User: The target is autophagy-related protein 8e: MNKGSIFKMDNDFEKRKAEAGRIREKYPDRIPVIVEKAEKSEVPNIDKKKYLVPSDLTVGQFVYVIRKRIKLSAEKAIFIFVDNVLPPTGELMSSVYEDKKDEDGFLYITYSGENTFGASSI

The starting minibinder is: SEEEEEEEDEEEVKDGIIIIKPGRGRKERLKWMRRVKRRLIRKYKRRLKEAARRGLISKKEAKELFKEFRERMNKYFVPPQ

Here is the predicted structure of the unmutated complex.
Amino acid sequence: MNKGSIFKMDNDFEKRKAEAGRIREKYPDRIPVIVEKAEKSEVPNIDKKKYLVPSDLTVGQFVYVIRKRIKLSAEKAIFIFVDNVLPPTGELMSSVYEDKKDEDGFLYITYSGENTFGASSI
Amino acid sequence: SEEEEEEEDEEEVKDGIIIIKPGRGRKERLKWMRRVKRRLIRKYKRRLKEAARRGLISKKEAKELFKEFRERMNKYFVPPQ
């Protein structure tokens, strides 16, 4: 069961795999990414879930893109997680993709206003 | 100010898909990440000070937690290679 991903619940595996495949063929230098809000986070919802990310974009640059799309004020932090792991901001999205991509060919990312650094301890 | 150049111009909408283009904002994004890092550190320090004031942790525990937090922040917020 694909718990925690609304995109997976709304689209069966065959549909997702076919779409990711078409994206990779049409935009070979792009990474297909699904972005969803972490269930418990109070940050705003994002208006679009599907993103084509340049292979040389860093995690930190992508965090900035998400921040802008949810209209979060510049002084506030937002964090992205892949398989509940917080990738360092300097890592390339292409490296994250090759390491953590789903079997359907999408990279699944959740964003949150909370991080593992301090929220659990206080 | 330099914050006025933070605008990103690499977003497109196509069939419900956002295509992100590389842009000239790489320096601005890095500057934003540094600012976020500083704010997170400041916020956590204030929370630790309040927790110590309320007796939830000792002052020594607060200092150790803050040191560990800064080390984790430094590992997470790294410049691109």
């Amino acid at each position: 069961m694909n718990k925690g991903s609304i995109f997976k619940m709304d689209n069966d595996f065959e549909k997702r795999k076919a779409e990711a495949g078409r994206i990779r063929e049409k935009y070979p230098d792009r990474i297909p990414v699904i972005v969803e809000k972490a269930e418990k986070s109070e940050v705003p919802n994002i208006d679009k879930k599907k993103y084509l990310v340049p292979s040389d974009l860093t995690v930190g640059q992508f965090v900035y893109v998400i921040r802008k799309r949810i209209k979060l004020s510049a002084e506030k932090a937002i964090f992205i997680f892949v398989d509940n792991v917080l990738p360092p901001t300097g890592e390339l999205m292409s490296s994250v993709y090759e390491d953590k991509k789903d079997e359907d060919g999408f990279l699944y990312i959740t964003y949150s206003g909370e991080n593992t650094f301090g929220a659990s301890s206080i | 100010s330099e914050e006025e150049e933070e605008e990103e111009d690499e977003e497109e909408v196509k069939d419900g898909i956002i295509i992100i283009k590389p842009g000239r904002g790489r320096k601005e994004r890095l500057k934003w990440m540094r600012r976020v890092k500083r704010r997170l550190i400041r916020k956590y320090k204030r929370r630790l000070k309040e927790a110590a004031r309320r007796g939830l942790i000792s002052k020594k525990e607060a200092k150790e937690l803050f040191k560990e937090f800064r080390e984790r922040m430094n590992k997470y917020f790294v410049p691109p290679q």

All structures and changes in binding here are computed predictions, with nothing measured in a lab.

Taking this design as the template, what comes of editing glutamate 11 to tyrosine and tryptophan 32 to methionine?

Advisor: The variant is a much poorer predicted binder. In the template, Glu11 on the first strand forms a salt bridge with target Arg69. Trp32, on the first helix, lies against target Val63, Tyr64 and Arg67 and hydrogen bonds to the Ala74 backbone. The variant cannot be placed reliably. Methionine lacks the broad ring and its hydrogen bond donor, which may matter, though either edit could be responsible.

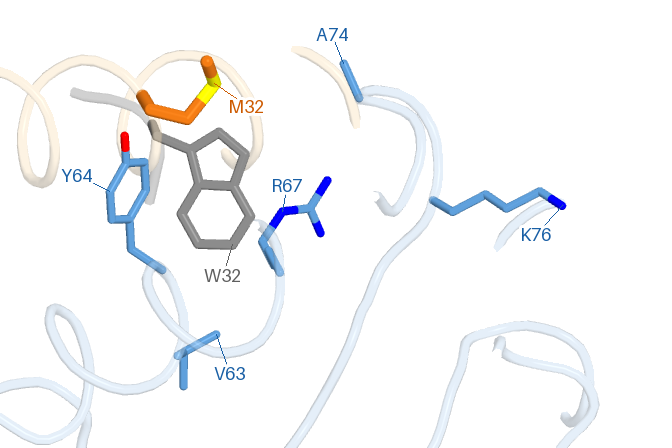
Tryptophan 32 to methionine, with the old side chain gray, the new one orange, and target Val63, Tyr64, Arg67 and Ala74 blue. Each close-up shows one of several predicted models, with close polar atoms joined by dashes; some don't hold up in repeat predictions, and the text doesn't count them.

User: What about methionine 33 to glutamine with methionine 73 to arginine?

Advisor: This gives a far poorer predicted binder, with no dependable placement. The binder's Met33, on the first helix, rests against target Gly60 and Thr89, and its Met73, on the second, meets target Phe117. Both edits put polar groups where nonpolar side chains sit, plausibly spoiling that packing.

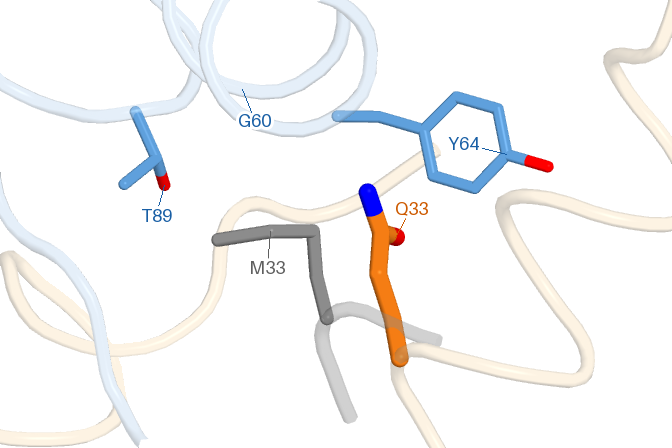
Methionine 33 to glutamine, beside target Gly60, Tyr64 and Thr89.

User: And glutamate 8 to tryptophan with isoleucine 20 to tyrosine?

Advisor: That is a poorer predicted binder, and its position is uncertain. Binder Glu8, in a loop, only grazes target Lys68. Ile20, on the binder's second strand, nestles among target Tyr51, Val53, Pro54 and Val65, while its backbone bonds to Arg30 and Leu52. Tyrosine may be too bulky for that hydrophobic pocket, although Trp8 could contribute.

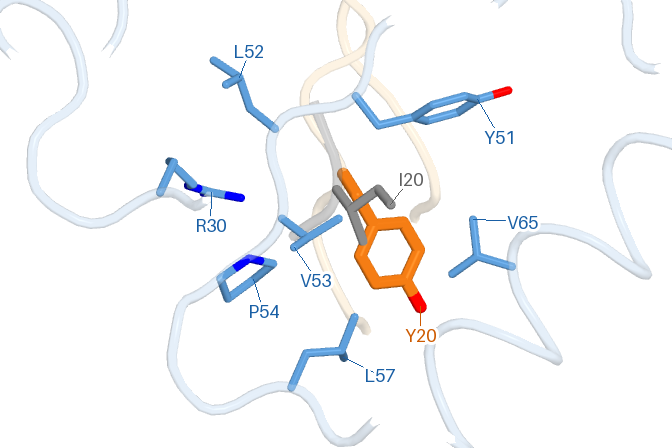
Isoleucine 20 to tyrosine, among target Tyr51, Val53, Pro54 and Val65.

User: How does glutamate 11 to aspartate fare with arginine 47 to phenylalanine?

Advisor: Predicted binding is about the same, so the template stays. The shorter Asp11 loses the salt bridge to target Arg69, suggesting that the bridge is dispensable. On the binder's first helix, Arg47 only brushes the target's tail, and Phe47 finds no lasting contact.

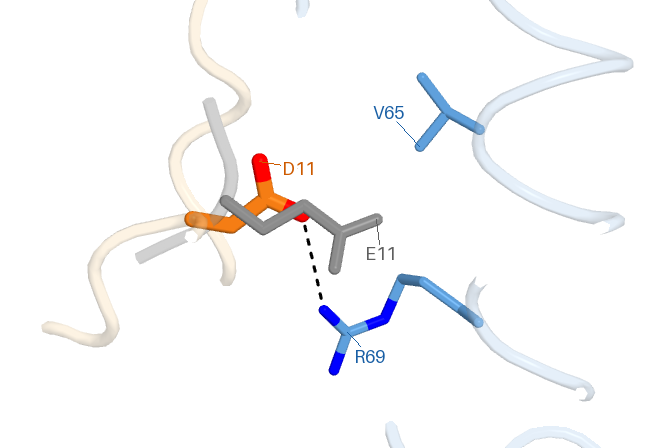
Glutamate 11 to aspartate, near target Val65 and Arg69.

User: What happens with arginine 39 to lysine and phenylalanine 77 to leucine?

Advisor: The pair makes a much poorer predicted binder, without a trustworthy bound arrangement. In the template, Arg39 on the first helix lies against target Glu75, and the loop residue Phe77 lightly touches target Thr89. The edits preserve positive charge and hydrophobicity respectively, and these modest contacts do not explain so large a loss.

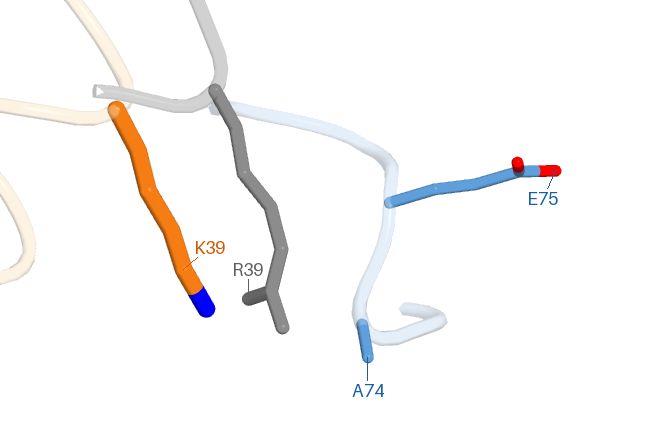
Arginine 39 to lysine, beside target Ala74 and Glu75.

User: And glutamate 8 to tyrosine with tyrosine 76 to leucine?

Advisor: It is a far poorer predicted binder, whose contacts cannot be assigned. The template's Tyr76, on the second helix, fits against target Phe79, Leu86, Pro87, Pro88 and Thr89, with backbone hydrogen bonds to Thr89. Leucine may fill this patch less well than an aromatic ring, though the peripheral edit at position 8 is not ruled out.

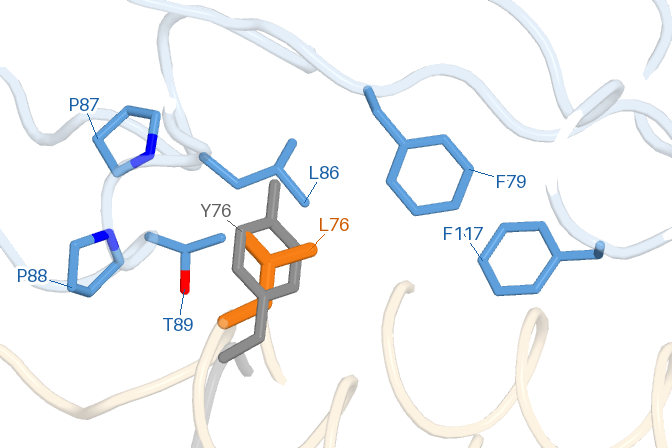
Tyrosine 76 to leucine, among target Phe79, Leu86, Pro87, Pro88 and Thr89.

User: What about glutamate 11 to alanine and isoleucine 19 to tyrosine?

Advisor: A much poorer predicted binder results, with no settled placement. Ile19, on the binder's second strand, contacts target Tyr27 and Leu52, where a larger ring might crowd the strand. Ala11 also cannot form a salt bridge, but the Asp11 variant tolerates that loss, so suspicion leans toward Tyr19.

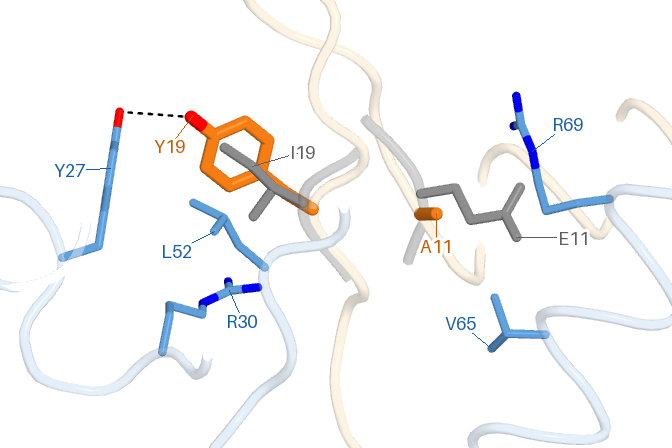
Isoleucine 19 to tyrosine and glutamate 11 to alanine, with target Tyr27, Leu52 and Arg69.

User: How about glutamate 11 to valine with isoleucine 18 to serine?

Advisor: This is a comparable predicted binder, and neither edit is kept. Val11 still touches target Arg69, without the charge pairing. On the second strand, Ser18 gives up isoleucine's contacts with target Lys48 and Arg69 but retains Tyr51 and the backbone hydrogen bonds to Lys50 and Leu52. Strand pairing seems to matter more here than the side chain.

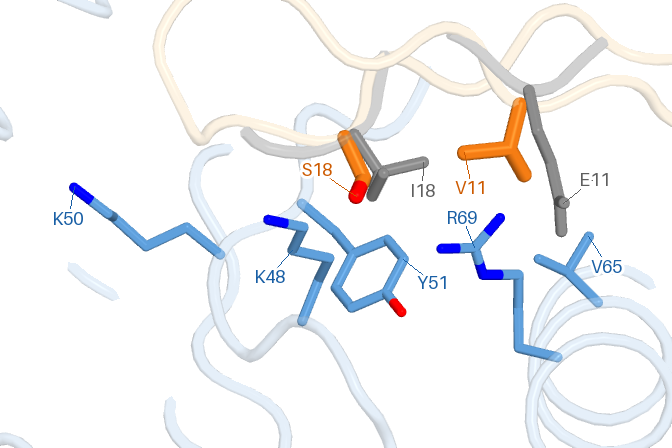
Isoleucine 18 to serine and glutamate 11 to valine, with target Lys48, Lys50, Tyr51 and Arg69.

User: And glutamate 11 to valine with leucine 30 to isoleucine?

Advisor: Predicted binding hardly changes, and the template stands. Val11 now only skims target Val65 and Arg69, while position 30, on the first helix, has no consistent target contact with either side chain. Elsewhere, binder Arg47 gains a hydrogen bond to the target's Ile122 backbone, and binder Ile18 and Leu40 lose touch with target Arg69 and Ala77 respectively.

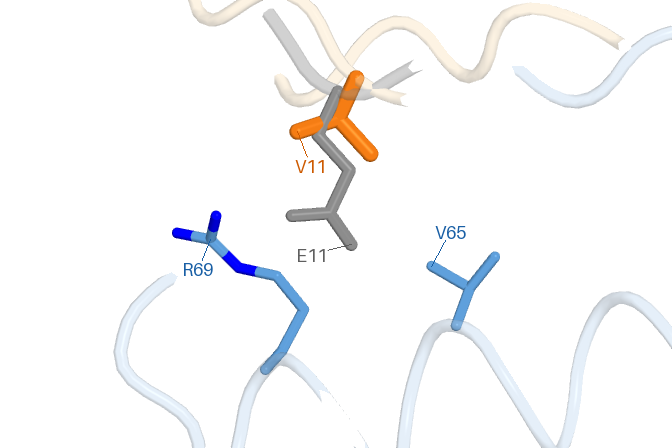
Glutamate 11 to valine, near target Val65 and Arg69.

User: What does glutamate 11 to aspartate do alongside phenylalanine 77 to tyrosine?

Advisor: Together they give a far poorer predicted binder that cannot be positioned with confidence. Asp11 is tolerated in an earlier variant, which points tentatively to the hydroxyl added at position 77. Phe77's faint contact with target Thr89 does not reveal why.

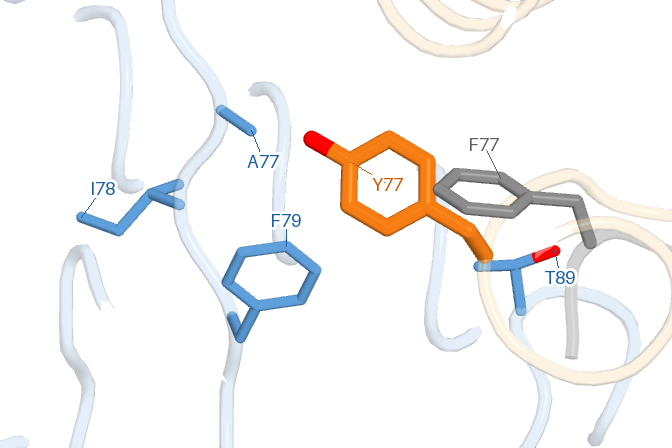
Phenylalanine 77 to tyrosine, with the variant overlaid on the template's pose, near target Ala77, Ile78, Phe79 and Thr89.

User: What about isoleucine 18 to arginine and lysine 21 to arginine?

Advisor: As a predicted binder it is about level with the template, which remains in place. Arg18 keeps the strand pairing and gains a salt bridge to target Asp47, but sits near the positive target Arg69. In the binder's following loop, Lys21 scarcely reaches target Arg30, whereas Arg21 brings its like charge close. Attraction and repulsion may offset each other.

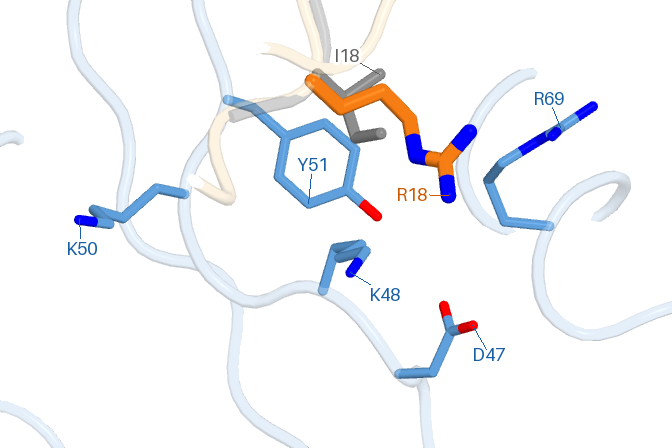
Isoleucine 18 to arginine, among target Asp47, Lys50, Tyr51 and Arg69.

User: And isoleucine 17 to glutamine with proline 22 to methionine?

Advisor: This variant is a poorer predicted binder, with an unresolved placement. The template's Ile17, on the second strand, leans on target Lys50 and Leu52, and its loop residue Pro22 meets target Pro54. A polar glutamine may suit that surface less well, or removing proline may loosen the loop.

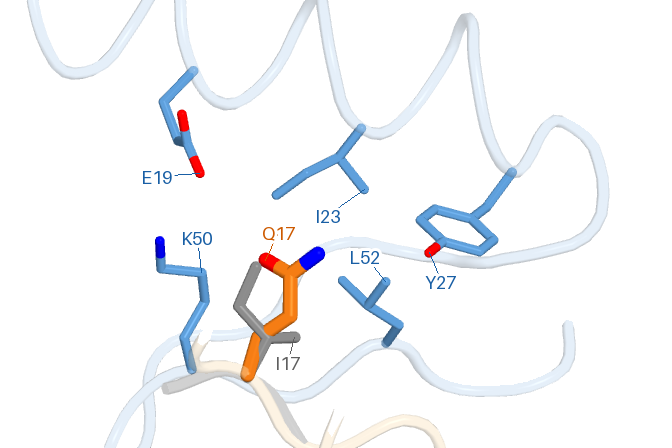
Isoleucine 17 to glutamine, near target Ile23, Tyr27, Lys50 and Leu52.

User: How do isoleucine 20 to lysine and arginine 29 to lysine fare?

Advisor: They yield a much poorer predicted binder, lacking a reliable bound structure. Arg29, on the binder's first helix, contacts target Gln61 and Tyr64, and lysine preserves its charge. Lys20 would bring a charge into the hydrophobic pocket that isoleucine fills, which seems the likelier cause, though it is not isolated.

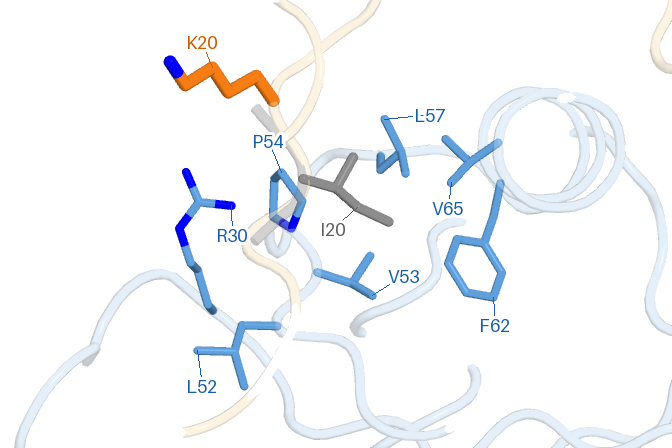
Isoleucine 20 to lysine, among target Val53, Pro54, Leu57, Phe62 and Val65.

User: What about glutamate 8 to phenylalanine and arginine 29 to serine?

Advisor: This is a far better predicted binder, and it becomes the template. Phe8 settles against target Lys68, which glutamate hardly reaches. Ser29 keeps the contacts with target Gln61 and Tyr64, and binder Glu28 now meets Tyr64 too. The ring may cover lysine's hydrocarbon stem, and the small serine may let the helix sit more snugly, but their shares cannot be separated here.

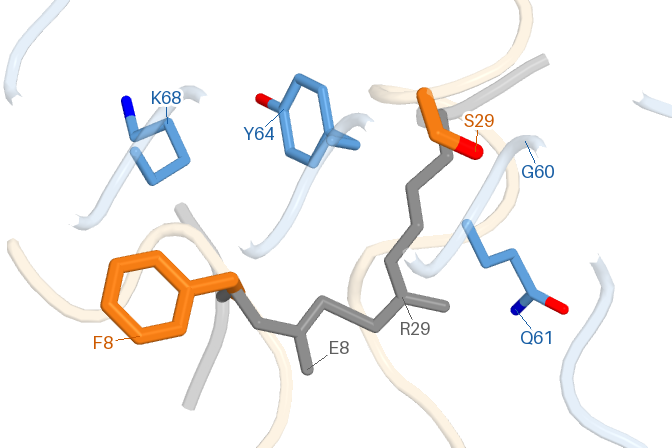
Arginine 29 to serine and glutamate 8 to phenylalanine, with target Gln61, Tyr64 and Lys68.

User: On that template, what follows from phenylalanine 8 to glutamate and tyrosine 44 to glycine?

Advisor: It is a similar predicted binder, so the template keeps Phe8 and Tyr44. Glu8 loses the contact with target Lys68. On the first helix, Tyr44 rests on target Ala119, whereas Gly44 merely grazes target Ile122. The backbone of binder Arg24 also gains a hydrogen bond to target Gln61. Tolerating the reversal hints that Ser29 matters more than Phe8, although the accompanying edit clouds the comparison.

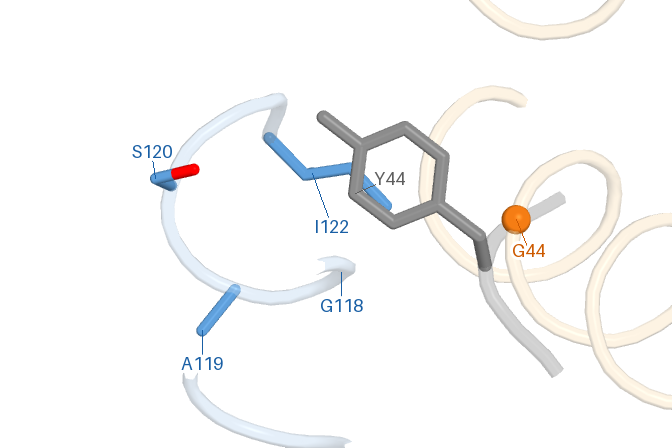
Tyrosine 44 to glycine, beside target Gly118, Ala119, Ser120 and Ile122.

User: And arginine 24 to alanine with methionine 73 to isoleucine?

Advisor: The result is a better predicted binder, and both edits are kept. In the template, the loop residue Arg24 has no stable target contact, while Ala24 hydrogen bonds through its backbone to target Gln61. Ile73 preserves methionine's contact with target Phe117, and binder Pro22 loses its contact with target Pro54. Alanine may help the loop settle, but the previous variant makes that bond with arginine, so the source of the gain is uncertain.

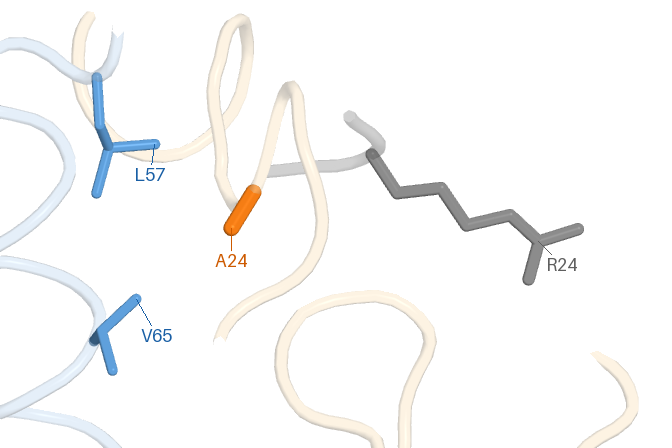
Arginine 24 to alanine, with the old binder overlaid on the new pose, near target Leu57 and Val65.

User: Which design is best overall?

Advisor: The best predicted binder is: SEEEEEEFDEEEVKDGIIIIKPGAGRKESLKWMRRVKRRLIRKYKRRLKEAARRGLISKKEAKELFKEFRERINKYFVPPQ

It carries glutamate 8 to phenylalanine, arginine 24 to alanine, arginine 29 to serine and methionine 73 to isoleucine. It is a far better predicted binder than the starting design, with a confidently modelled interface.

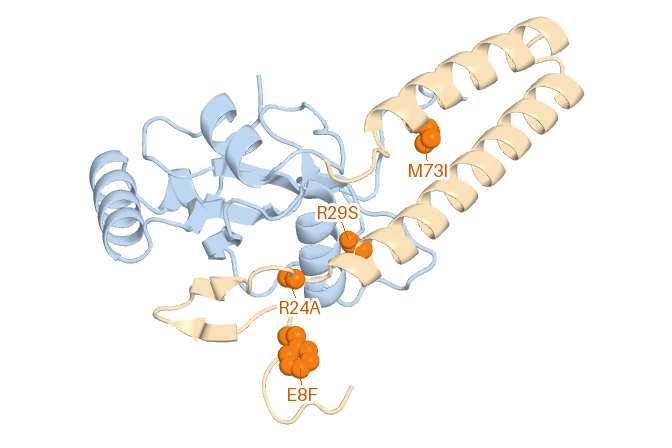
The whole final complex, with the target pale blue, the binder pale orange and the side chains that differ from the start as orange spheres.

User: What does this target want from a binder?

Advisor: The predictions favor a binder strand paired with the backbone of target Lys50 and Leu52, with branched hydrophobic side chains at binder positions 17, 19 and 20. On the helices, they favor aromatic Trp32 against target Val63, Tyr64 and Arg67, aromatic Tyr76 against the patch around target Phe79, and nonpolar residues at 33 and 73. Small residues at binder positions 24 and 29 accompany the gains, while positions 11 and 18 can tolerate quite different side chains.

Because the edits come in pairs, lessons about single positions are inferences. With that caution, the predictions favor keeping binder Pro22, Arg39 and Phe77, and avoiding large rings at 19 and 20, a charge at 20, polar replacements at 17, 33 and 73, and the loss of the aromatic rings at 32 and 76.